Q: How does the starting antibody Fv sit on its target, the bacterial ribosomal processing cysteine protease Prp?

Target: MITIDFRELTDNNFCLKIEGHSKSAIKGEDIVCAGVSALAQTLVSGCEAELNAEVSGKLESGLCDIKISANKENFEKLQAVCSVFKFGFRKLAEAYPKHIKLN

Starting design: VH: QVQLVESGGGVVQPGRSLRLSCAASGFTFSDHYMHWVRQAPGKGLEWVAIIRRYKDYKYYADSVKGRFTISRDNSKNTLHLQMNSLRAEDTAIYYCARQGGPFGLELFTNGIAVWGQGTTVTVSS VL: QSVLTQPPSVSEAPRQRVTISCSGSSSSTDGDDINWYQQFPGKAPKLLIYYDNDRPSGVSDRFSGSKSGTSASLAISGLQSEDEAYYYCAARDTGRFSYVFGGGTKLTVL

Predicted complex (target, then binder):
Amino acid sequence: MITIDFRELTDNNFCLKIEGHSKSAIKGEDIVCAGVSALAQTLVSGCEAELNAEVSGKLESGLCDIKISANKENFEKLQAVCSVFKFGFRKLAEAYPKHIKLN
Amino acid sequence: QVQLVESGGGVVQPGRSLRLSCAASGFTFSDHYMHWVRQAPGKGLEWVAIIRRYKDYKYYADSVKGRFTISRDNSKNTLHLQMNSLRAEDTAIYYCARQGGPFGLELFTNGIAVWGQGTTVTVSS
Amino acid sequence: QSVLTQPPSVSEAPRQRVTISCSGSSSSTDGDDINWYQQFPGKAPKLLIYYDNDRPSGVSDRFSGSKSGTSASLAISGLQSEDEAYYYCAARDTGRFSYVFGGGTKLTVL
């Protein structure tokens, strides 16, 4: 079971926390983990590259616990990007309800 | 093996310039934030500058802002520090350092996990 | 604010536990993660603790970190003579894209 917690904090800071592993890894059902990982890495690196976002935290196999923030000129853009990615995580949870829980 | 090797240190007079270099090997250099950190004789660590991995955003300690320039050449896996208008208080060992864990981008930690051995800069009249 | 304050020195007997404090003034409401470094004379620093309390591979579990508000501590249990070194806390100043070290603490094992 992979759990995802993605929320906006005060002052347009965002926290993304992803924990756990798919229990079905034996059958090569790493597609669930790959999809979650691709969204998380794209969000983090994309915000860093395109919005000069500050990113702190961990992003490694089985754990993502990060905080993303942008300067005042990019707050609105960061909010838009994060809304799009939250939609993506929600859709993954809907597609794989036995493997992904969005909080 | 992950390695950082600094060069370019020496003895110079106040007001002169030096350019430090750092050769990186054993990891994907372009994926990492890079730092310069210095240590004056008998003193603590002082952060000098950072260069980010995308678009070469650069930030400096107030003590060196306007005089020092950090840069990187990802095609040659090298980090540089151009030091202009040197002062006696710039006398230190200068360390090249890589932010993040030994495994590259998997950790967006603020920790500086990989350090060179340092190169010594002495500014004296 | 970008100042991290450490005691200049601490000492303790072998096999005992020692703590090294690190305090910063609140400048922007933090989110600053505290890192800890060990440095032996003539050597480059070594990362001991990141994210307030995580250890890189190869660092003994005798080293632990903690954080409460703008204060952080490094604890060393089971003190050994080879722990005698300088210890620095450090933080990234989020929003200023900068990094700051504490003044350092010399640990003496009696």

A: All structures and outcomes here are computed, not measured, and real binding may differ. Numbering is sequential along each chain.

Heavy-chain Tyr33, Arg53, Tyr54 and Lys55 meet a target helix around Glu48, Ala49 and Glu50. Heavy-chain Arg52, Tyr57 and Tyr59 gather at the target's loop residue Asn52, while heavy-chain Phe108 rests on target Val44, Val55 and Leu59. The light chain covers a target strand from Glu54 to Lys58. Each step alters the parent sequence, meaning the best design so far.

Q: Are heavy-chain Tyr59Leu and light-chain Asp30Trp likely to hurt the interaction?

A: Yes, they likely hurt it badly, so the parent sequence stays. Heavy-chain Tyr59 in CDR-H2 hydrogen-bonds to target Asn52, which leucine's side chain cannot do. Light-chain Asp30 in CDR-L1 only grazes target Lys67, and tryptophan is much bulkier. The variant cannot be placed reliably, so neither swap can be singled out.

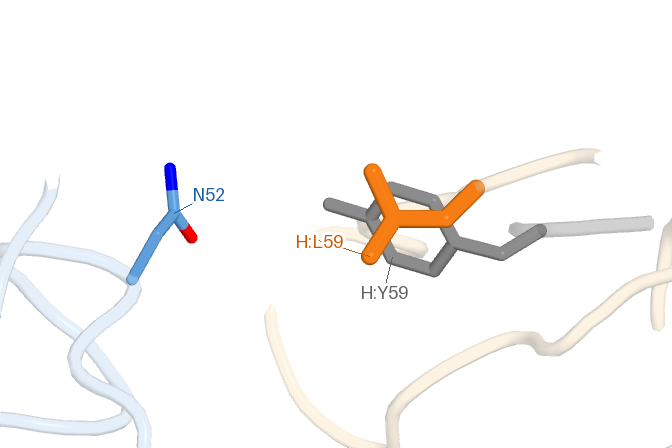
Heavy-chain Tyr59Leu beside target Asn52, with the old side chain gray, the new one orange and the target blue. Dashes in these pictures mark polar contacts in a single prediction; the discussion ignores those that don't recur across predictions.

Q: Do heavy-chain Leu105Gly and Leu107Ile, with light-chain Asp52Asn, reduce binding?

A: No, they increase predicted binding, and all three enter the parent sequence. Both CDR-H3 leucines brush the target around Leu59, whereas their replacements make no lasting contact, nor does either residue at light-chain 52. Elsewhere, the backbones of light-chain Gly95 and Phe97 gain hydrogen bonds to target Glu54, while light-chain Tyr51 loses one to target Gly57. The loops may settle differently, but contacts at the swapped positions don't explain the gain.

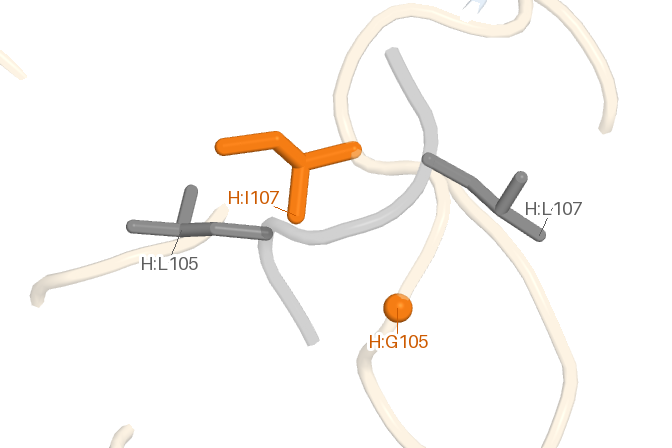
Heavy-chain Leu105Gly and Leu107Ile, with the old binder laid onto the new pose.

Q: Should I expect heavy-chain Tyr54Arg and Tyr57Ile to boost binding?

A: No, expect a steep decline, and neither is kept. In the parent sequence, heavy-chain Tyr54 lies against target Glu48 and Ala49, and heavy-chain Tyr57 against target Asn52. The variant has no dependable pose. Arginine might seem suited to an acidic helix, but one or both flat rings may supply a fit that charge cannot replace.

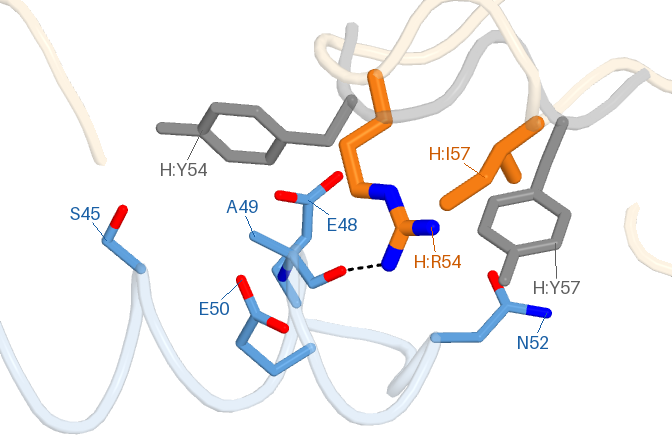
Heavy-chain Tyr54Arg and Tyr57Ile with target Ser45, Glu48, Ala49, Glu50 and Asn52.

Q: Is heavy-chain Phe108Gly likely to hurt the interaction?

A: Yes, it likely does, so phenylalanine stays. This CDR-H3 residue covers target Val44, Val55 and Leu59 and forms a backbone hydrogen bond with target Gly57. Glycine holds none of these contacts, and the binder shifts. The ring probably anchors the loop on this hydrophobic patch.

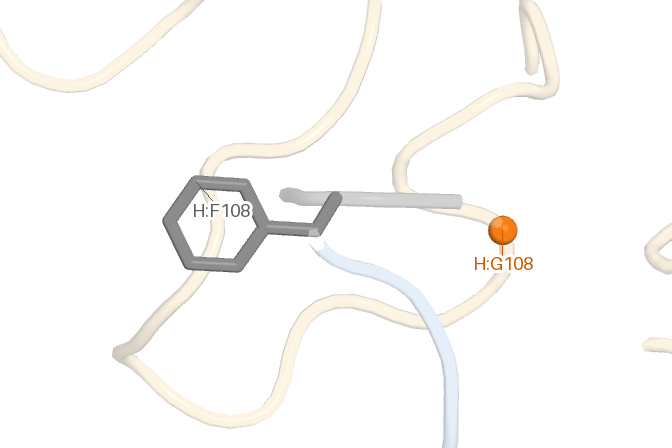
Heavy-chain Phe108Gly, with the old binder laid onto the new pose.

Q: Do heavy-chain Tyr57Asn and Thr109Ser, with light-chain Asp33Tyr, reduce binding?

A: Yes, predicted binding falls, and all are dropped. Heavy-chain Asn57 trades packing on target Asn52 for a hydrogen bond, and heavy-chain 109 skims target Gly57 either way. Light-chain Tyr33 lies against target Ser56 and Gly57, where aspartate hardly reaches. However, the light-chain backbone bonds to target Glu54 disappear, so the losses may outweigh the new contacts.

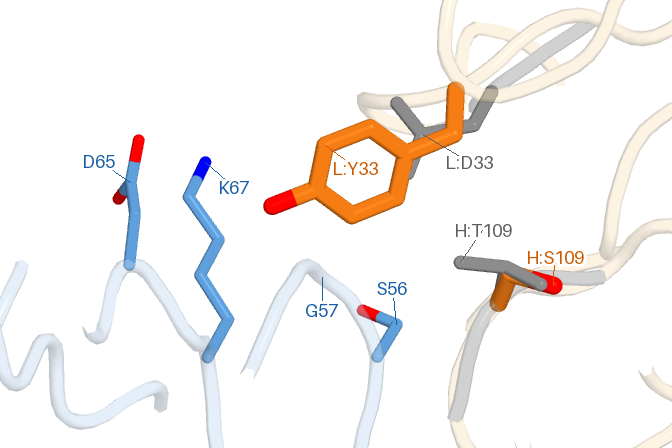
Light-chain Asp33Tyr and heavy-chain Thr109Ser with target Ser56, Gly57, Asp65 and Lys67.

Q: Should I expect heavy-chain Phe108Tyr and light-chain Arg92Trp to boost binding?

A: Yes, a boost is likely, and both join the parent sequence. Heavy-chain Tyr108 keeps phenylalanine's contacts, adds packing against target Glu48, Ser56 and Ile66, and hydrogen-bonds to target Ser45 and Glu48. A hydroxyl-bearing ring plausibly suits a greasy patch with a polar rim. In CDR-L3, light-chain Trp92 replaces a salt bridge to target Glu54 with a hydrogen bond, while heavy-chain Arg52 gains a salt bridge there. The credit cannot be divided between the swaps.

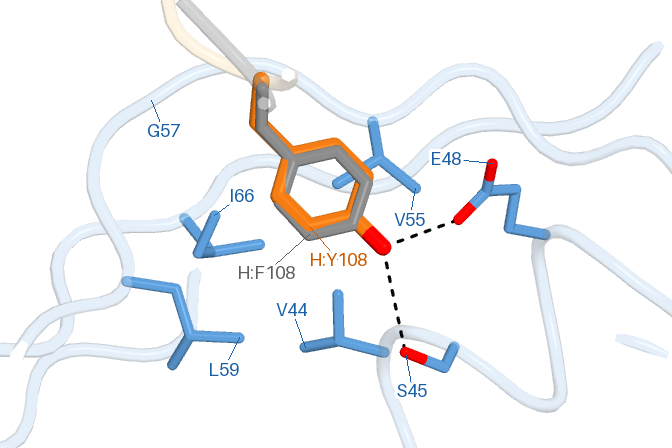
Heavy-chain Phe108Tyr among target Val44, Ser45, Glu48, Val55, Gly57, Leu59 and Ile66.

Q: Is light-chain Phe97Trp likely to hurt the interaction?

A: No, it should actually help, and it is carried forward. Phenylalanine in this CDR-L3 position leans on target Glu54, while tryptophan reaches target Asn52 too, so its broader ring probably fills the site better. Hydrogen bonds also form from light-chain Tyr51 to target Asp65 and from the light-chain Gly95 backbone to target Glu54, although heavy-chain Arg52 loses its salt bridge.

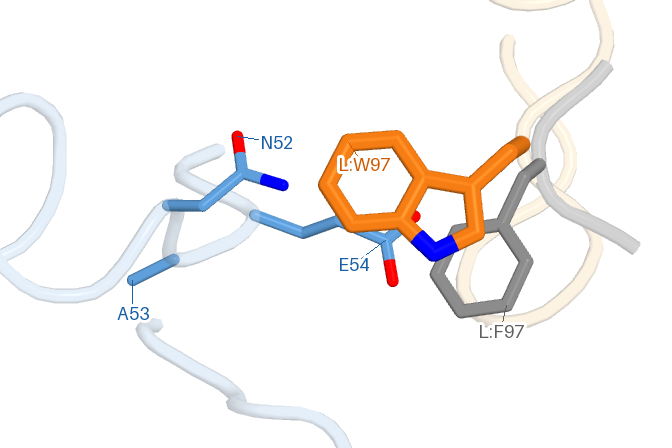
Light-chain Phe97Trp with target Asn52, Ala53 and Glu54.

Q: Does heavy-chain Tyr108Gly reduce binding?

A: Yes, it reduces predicted binding, so tyrosine stays. Its hydrophobic packing and hydrogen bond to target Glu48 give way to a faint touch on target Gly57. The binder shifts, and new contacts, including light-chain Asp33 with target Ser56, apparently cannot make up for the ring.

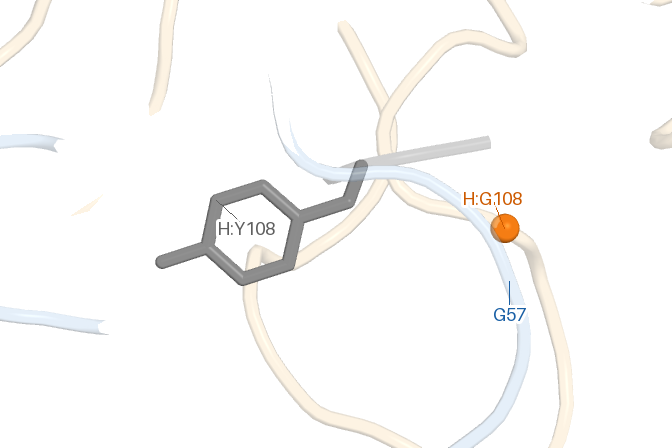
Heavy-chain Tyr108Gly near target Gly57, with the old binder laid onto the new pose.

Q: Should I expect heavy-chain Tyr108Gly with light-chain Gly31Tyr to boost binding?

A: No, expect a large decline, and the parent sequence stands. The heavy-chain ring's contacts vanish, and light-chain Tyr31 finds no stable partner where glycine grazes target Lys67. Light-chain Asp32 gains a salt bridge to that lysine, yet the drop exceeds that for Tyr108Gly alone. Perhaps CDR-L1 needs glycine's backbone freedom.

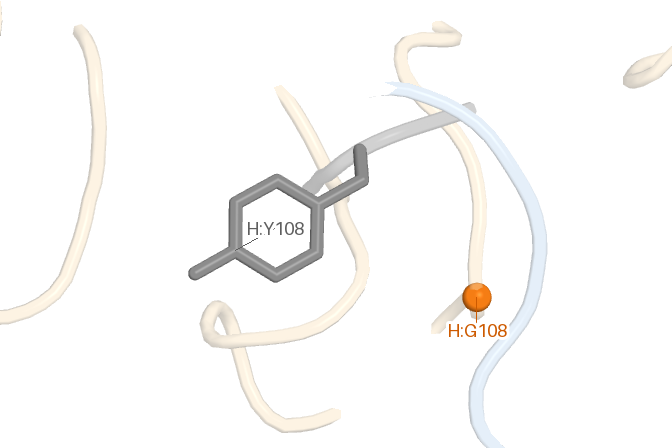
Heavy-chain Tyr108Gly, with the old binder superimposed on the new pose.

Q: Are heavy-chain Tyr108Gly and Ile112Leu, with light-chain Gly31Tyr, likely to hurt the interaction?

A: Yes, they likely hurt it severely, and none is kept. Heavy-chain Gly108 merely skims target Val55, Ser56 and Gly57, and the pose moves. Light-chain Tyr31 makes no lasting contact, nor does either residue at heavy-chain 112. The missing ring probably accounts for part of the loss.

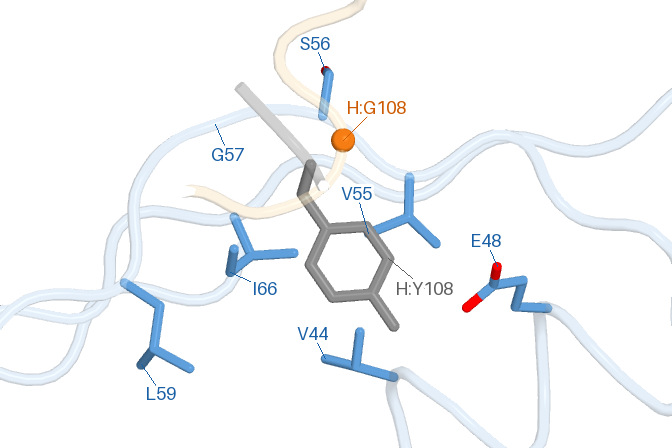
Heavy-chain Tyr108Gly with target Val44, Glu48, Val55, Ser56, Gly57, Leu59 and Ile66.

Q: Does heavy-chain Glu106Lys reduce binding?

A: Yes, predicted binding drops sharply, so glutamate stays. This CDR-H3 residue sits near target Glu60, and reversing its charge might seem to relieve repulsion. But lysine finds no steady partner, heavy-chain Tyr108 loses its hold on target Glu48, and heavy-chain Lys55 loses its hydrogen bond to the target's Ala49 backbone. The swap may disturb how the loops meet the helix.

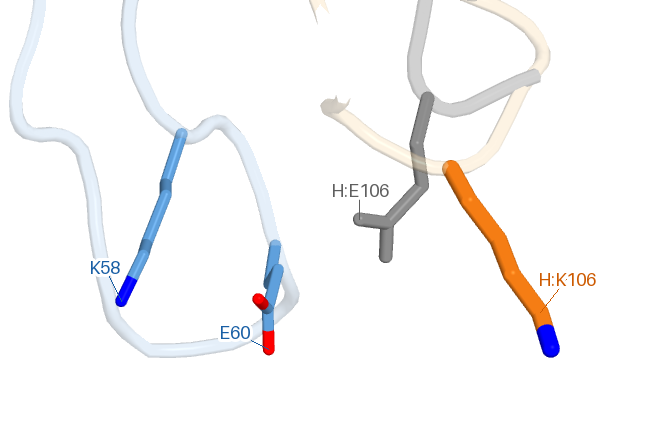
Heavy-chain Glu106Lys with target Lys58 and Glu60.

Q: Should I expect heavy-chain Tyr108Gly with Ile112Leu to boost binding?

A: No, expect a major decline, leaving the parent sequence unchanged. Glycine gives up the ring's packing, the binder shifts, and heavy-chain Thr109 loses its backbone bond to target Gly57. Heavy-chain 112 has no stable target contact before or after, yet the pair fares worse than Tyr108Gly alone. Isoleucine may help support the shape of CDR-H3.

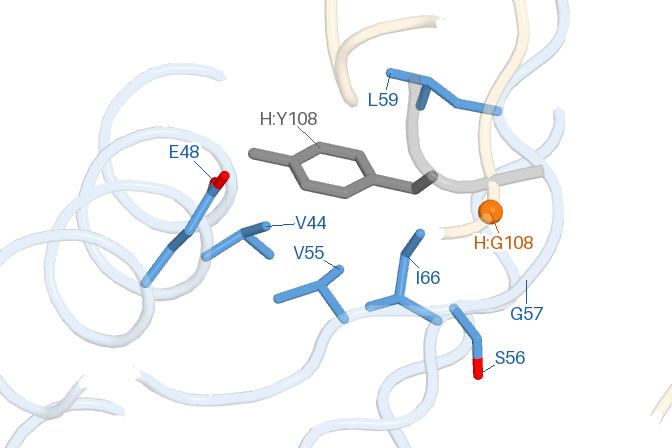
Heavy-chain Tyr108Gly among target Val44, Glu48, Val55, Ser56, Gly57, Leu59 and Ile66.

Q: Is heavy-chain Arg52Lys likely to hurt the interaction?

A: Yes, it likely hurts, so arginine remains. Arginine lies against target Asn52 and hydrogen-bonds to its side chain and to the backbones of target Asn52 and Ala53. Lysine keeps the side-chain bond and adds a salt bridge to target Glu54, but loses the rest. Arginine's flat, branched array of hydrogen-bond donors seems to matter more than charge alone.

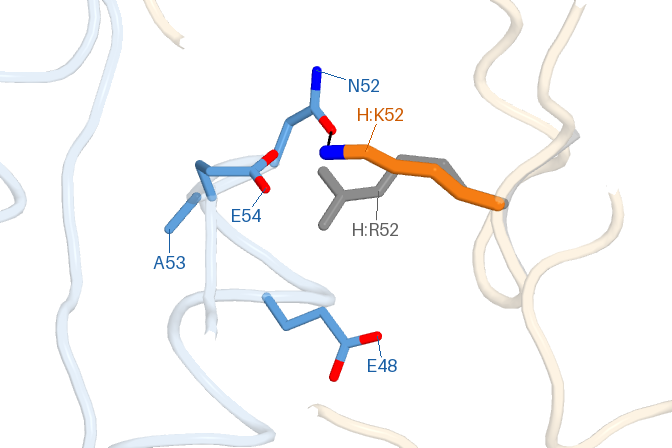
Heavy-chain Arg52Lys with target Glu48, Asn52, Ala53 and Glu54.

Q: Do heavy-chain Tyr57Arg and Tyr108Phe, with light-chain Trp97Met, reduce binding?

A: Yes, modelled binding weakens, and none is retained. Heavy-chain Arg57 still lies against target Asn52 and adds bonds to target Ala53 and Glu54, but heavy-chain Arg52 loses its hydrogen bonds to that loop, suggesting the arginines compete. Heavy-chain Phe108 loses contact with target Glu48, and light-chain Met97 reaches target Glu54 but not Asn52. Any of these could contribute.

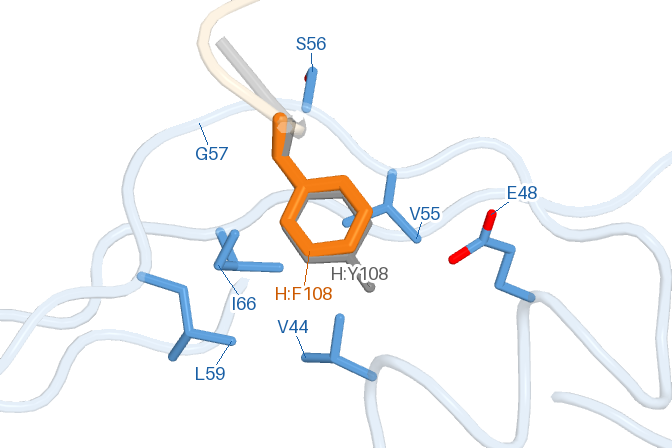
Heavy-chain Tyr108Phe with target Val44, Glu48, Val55, Ser56, Gly57, Leu59 and Ile66.

Q: Should I expect heavy-chain Thr109Ile to boost binding?

A: No, expect a decline, so threonine stays. Both residues make the same backbone bond to target Gly57, so direct contact doesn't explain it. Light-chain Tyr51 loses its contacts with target Lys58 and Asp65, suggesting that the larger, nonpolar side chain unsettles its neighbours.

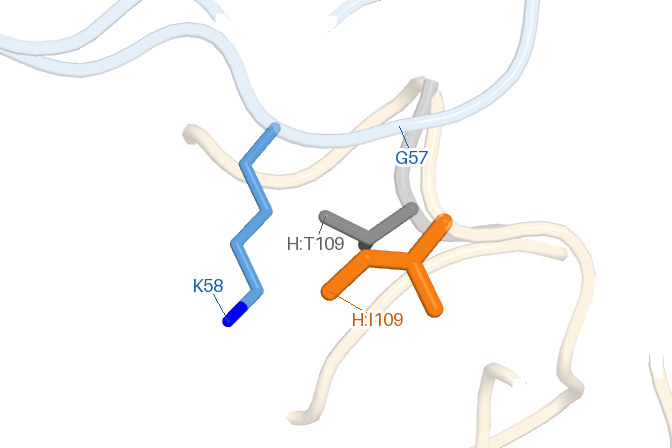
Heavy-chain Thr109Ile with target Gly57 and Lys58.

Q: Which design comes out best?

A: The one carrying heavy-chain Leu105Gly, Leu107Ile and Phe108Tyr with light-chain Asp52Asn, Arg92Trp and Phe97Trp. It is predicted to bind far better than the start, with a confidently modelled interface.

Its sequence: VH: QVQLVESGGGVVQPGRSLRLSCAASGFTFSDHYMHWVRQAPGKGLEWVAIIRRYKDYKYYADSVKGRFTISRDNSKNTLHLQMNSLRAEDTAIYYCARQGGPFGGEIYTNGIAVWGQGTTVTVSS VL: QSVLTQPPSVSEAPRQRVTISCSGSSSSTDGDDINWYQQFPGKAPKLLIYYNNDRPSGVSDRFSGSKSGTSASLAISGLQSEDEAYYYCAAWDTGRWSYVFGGGTKLTVL

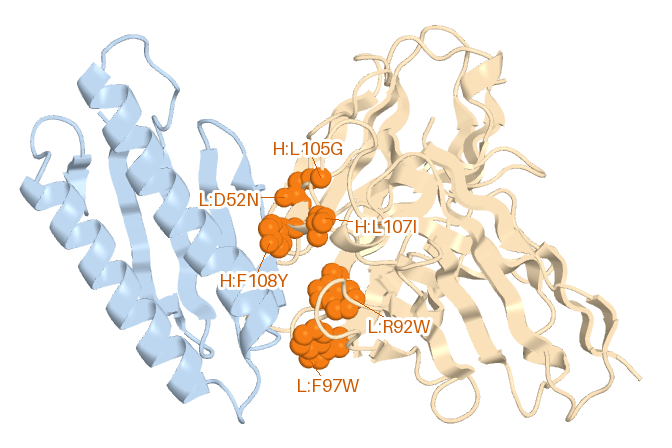
The whole final complex, with the target pale blue, the binder pale orange and side chains that differ from the start as orange spheres.

Q: What does this target want from a binder?

A: The predictions favor an aromatic ring at heavy-chain 108 over target Val44, Val55 and Leu59, probably tyrosine, which also reaches target Glu48. The backbones of heavy-chain 108 and 109 pair with target Gly57. Around target Asn52 and Glu54, they favor arginine at heavy-chain 52 and tryptophan at light-chain 97. Light-chain Trp92 and the tyrosines at heavy-chain 54, 57 and 59 also look useful, though that evidence comes only from combined swaps. Heavy-chain Tyr33, Arg53 and Lys55 complement the acidic helix but are never varied.

The predictions argue against glycine at heavy-chain 108, lysine at heavy-chain 52 or 106, and isoleucine at heavy-chain 109. Less directly, they favor leaving light-chain Gly31 and heavy-chain Ile112 alone. Overall, they favor broad aromatic packing and preserved hydrogen bonds over simply placing more positive charge near the target's glutamates.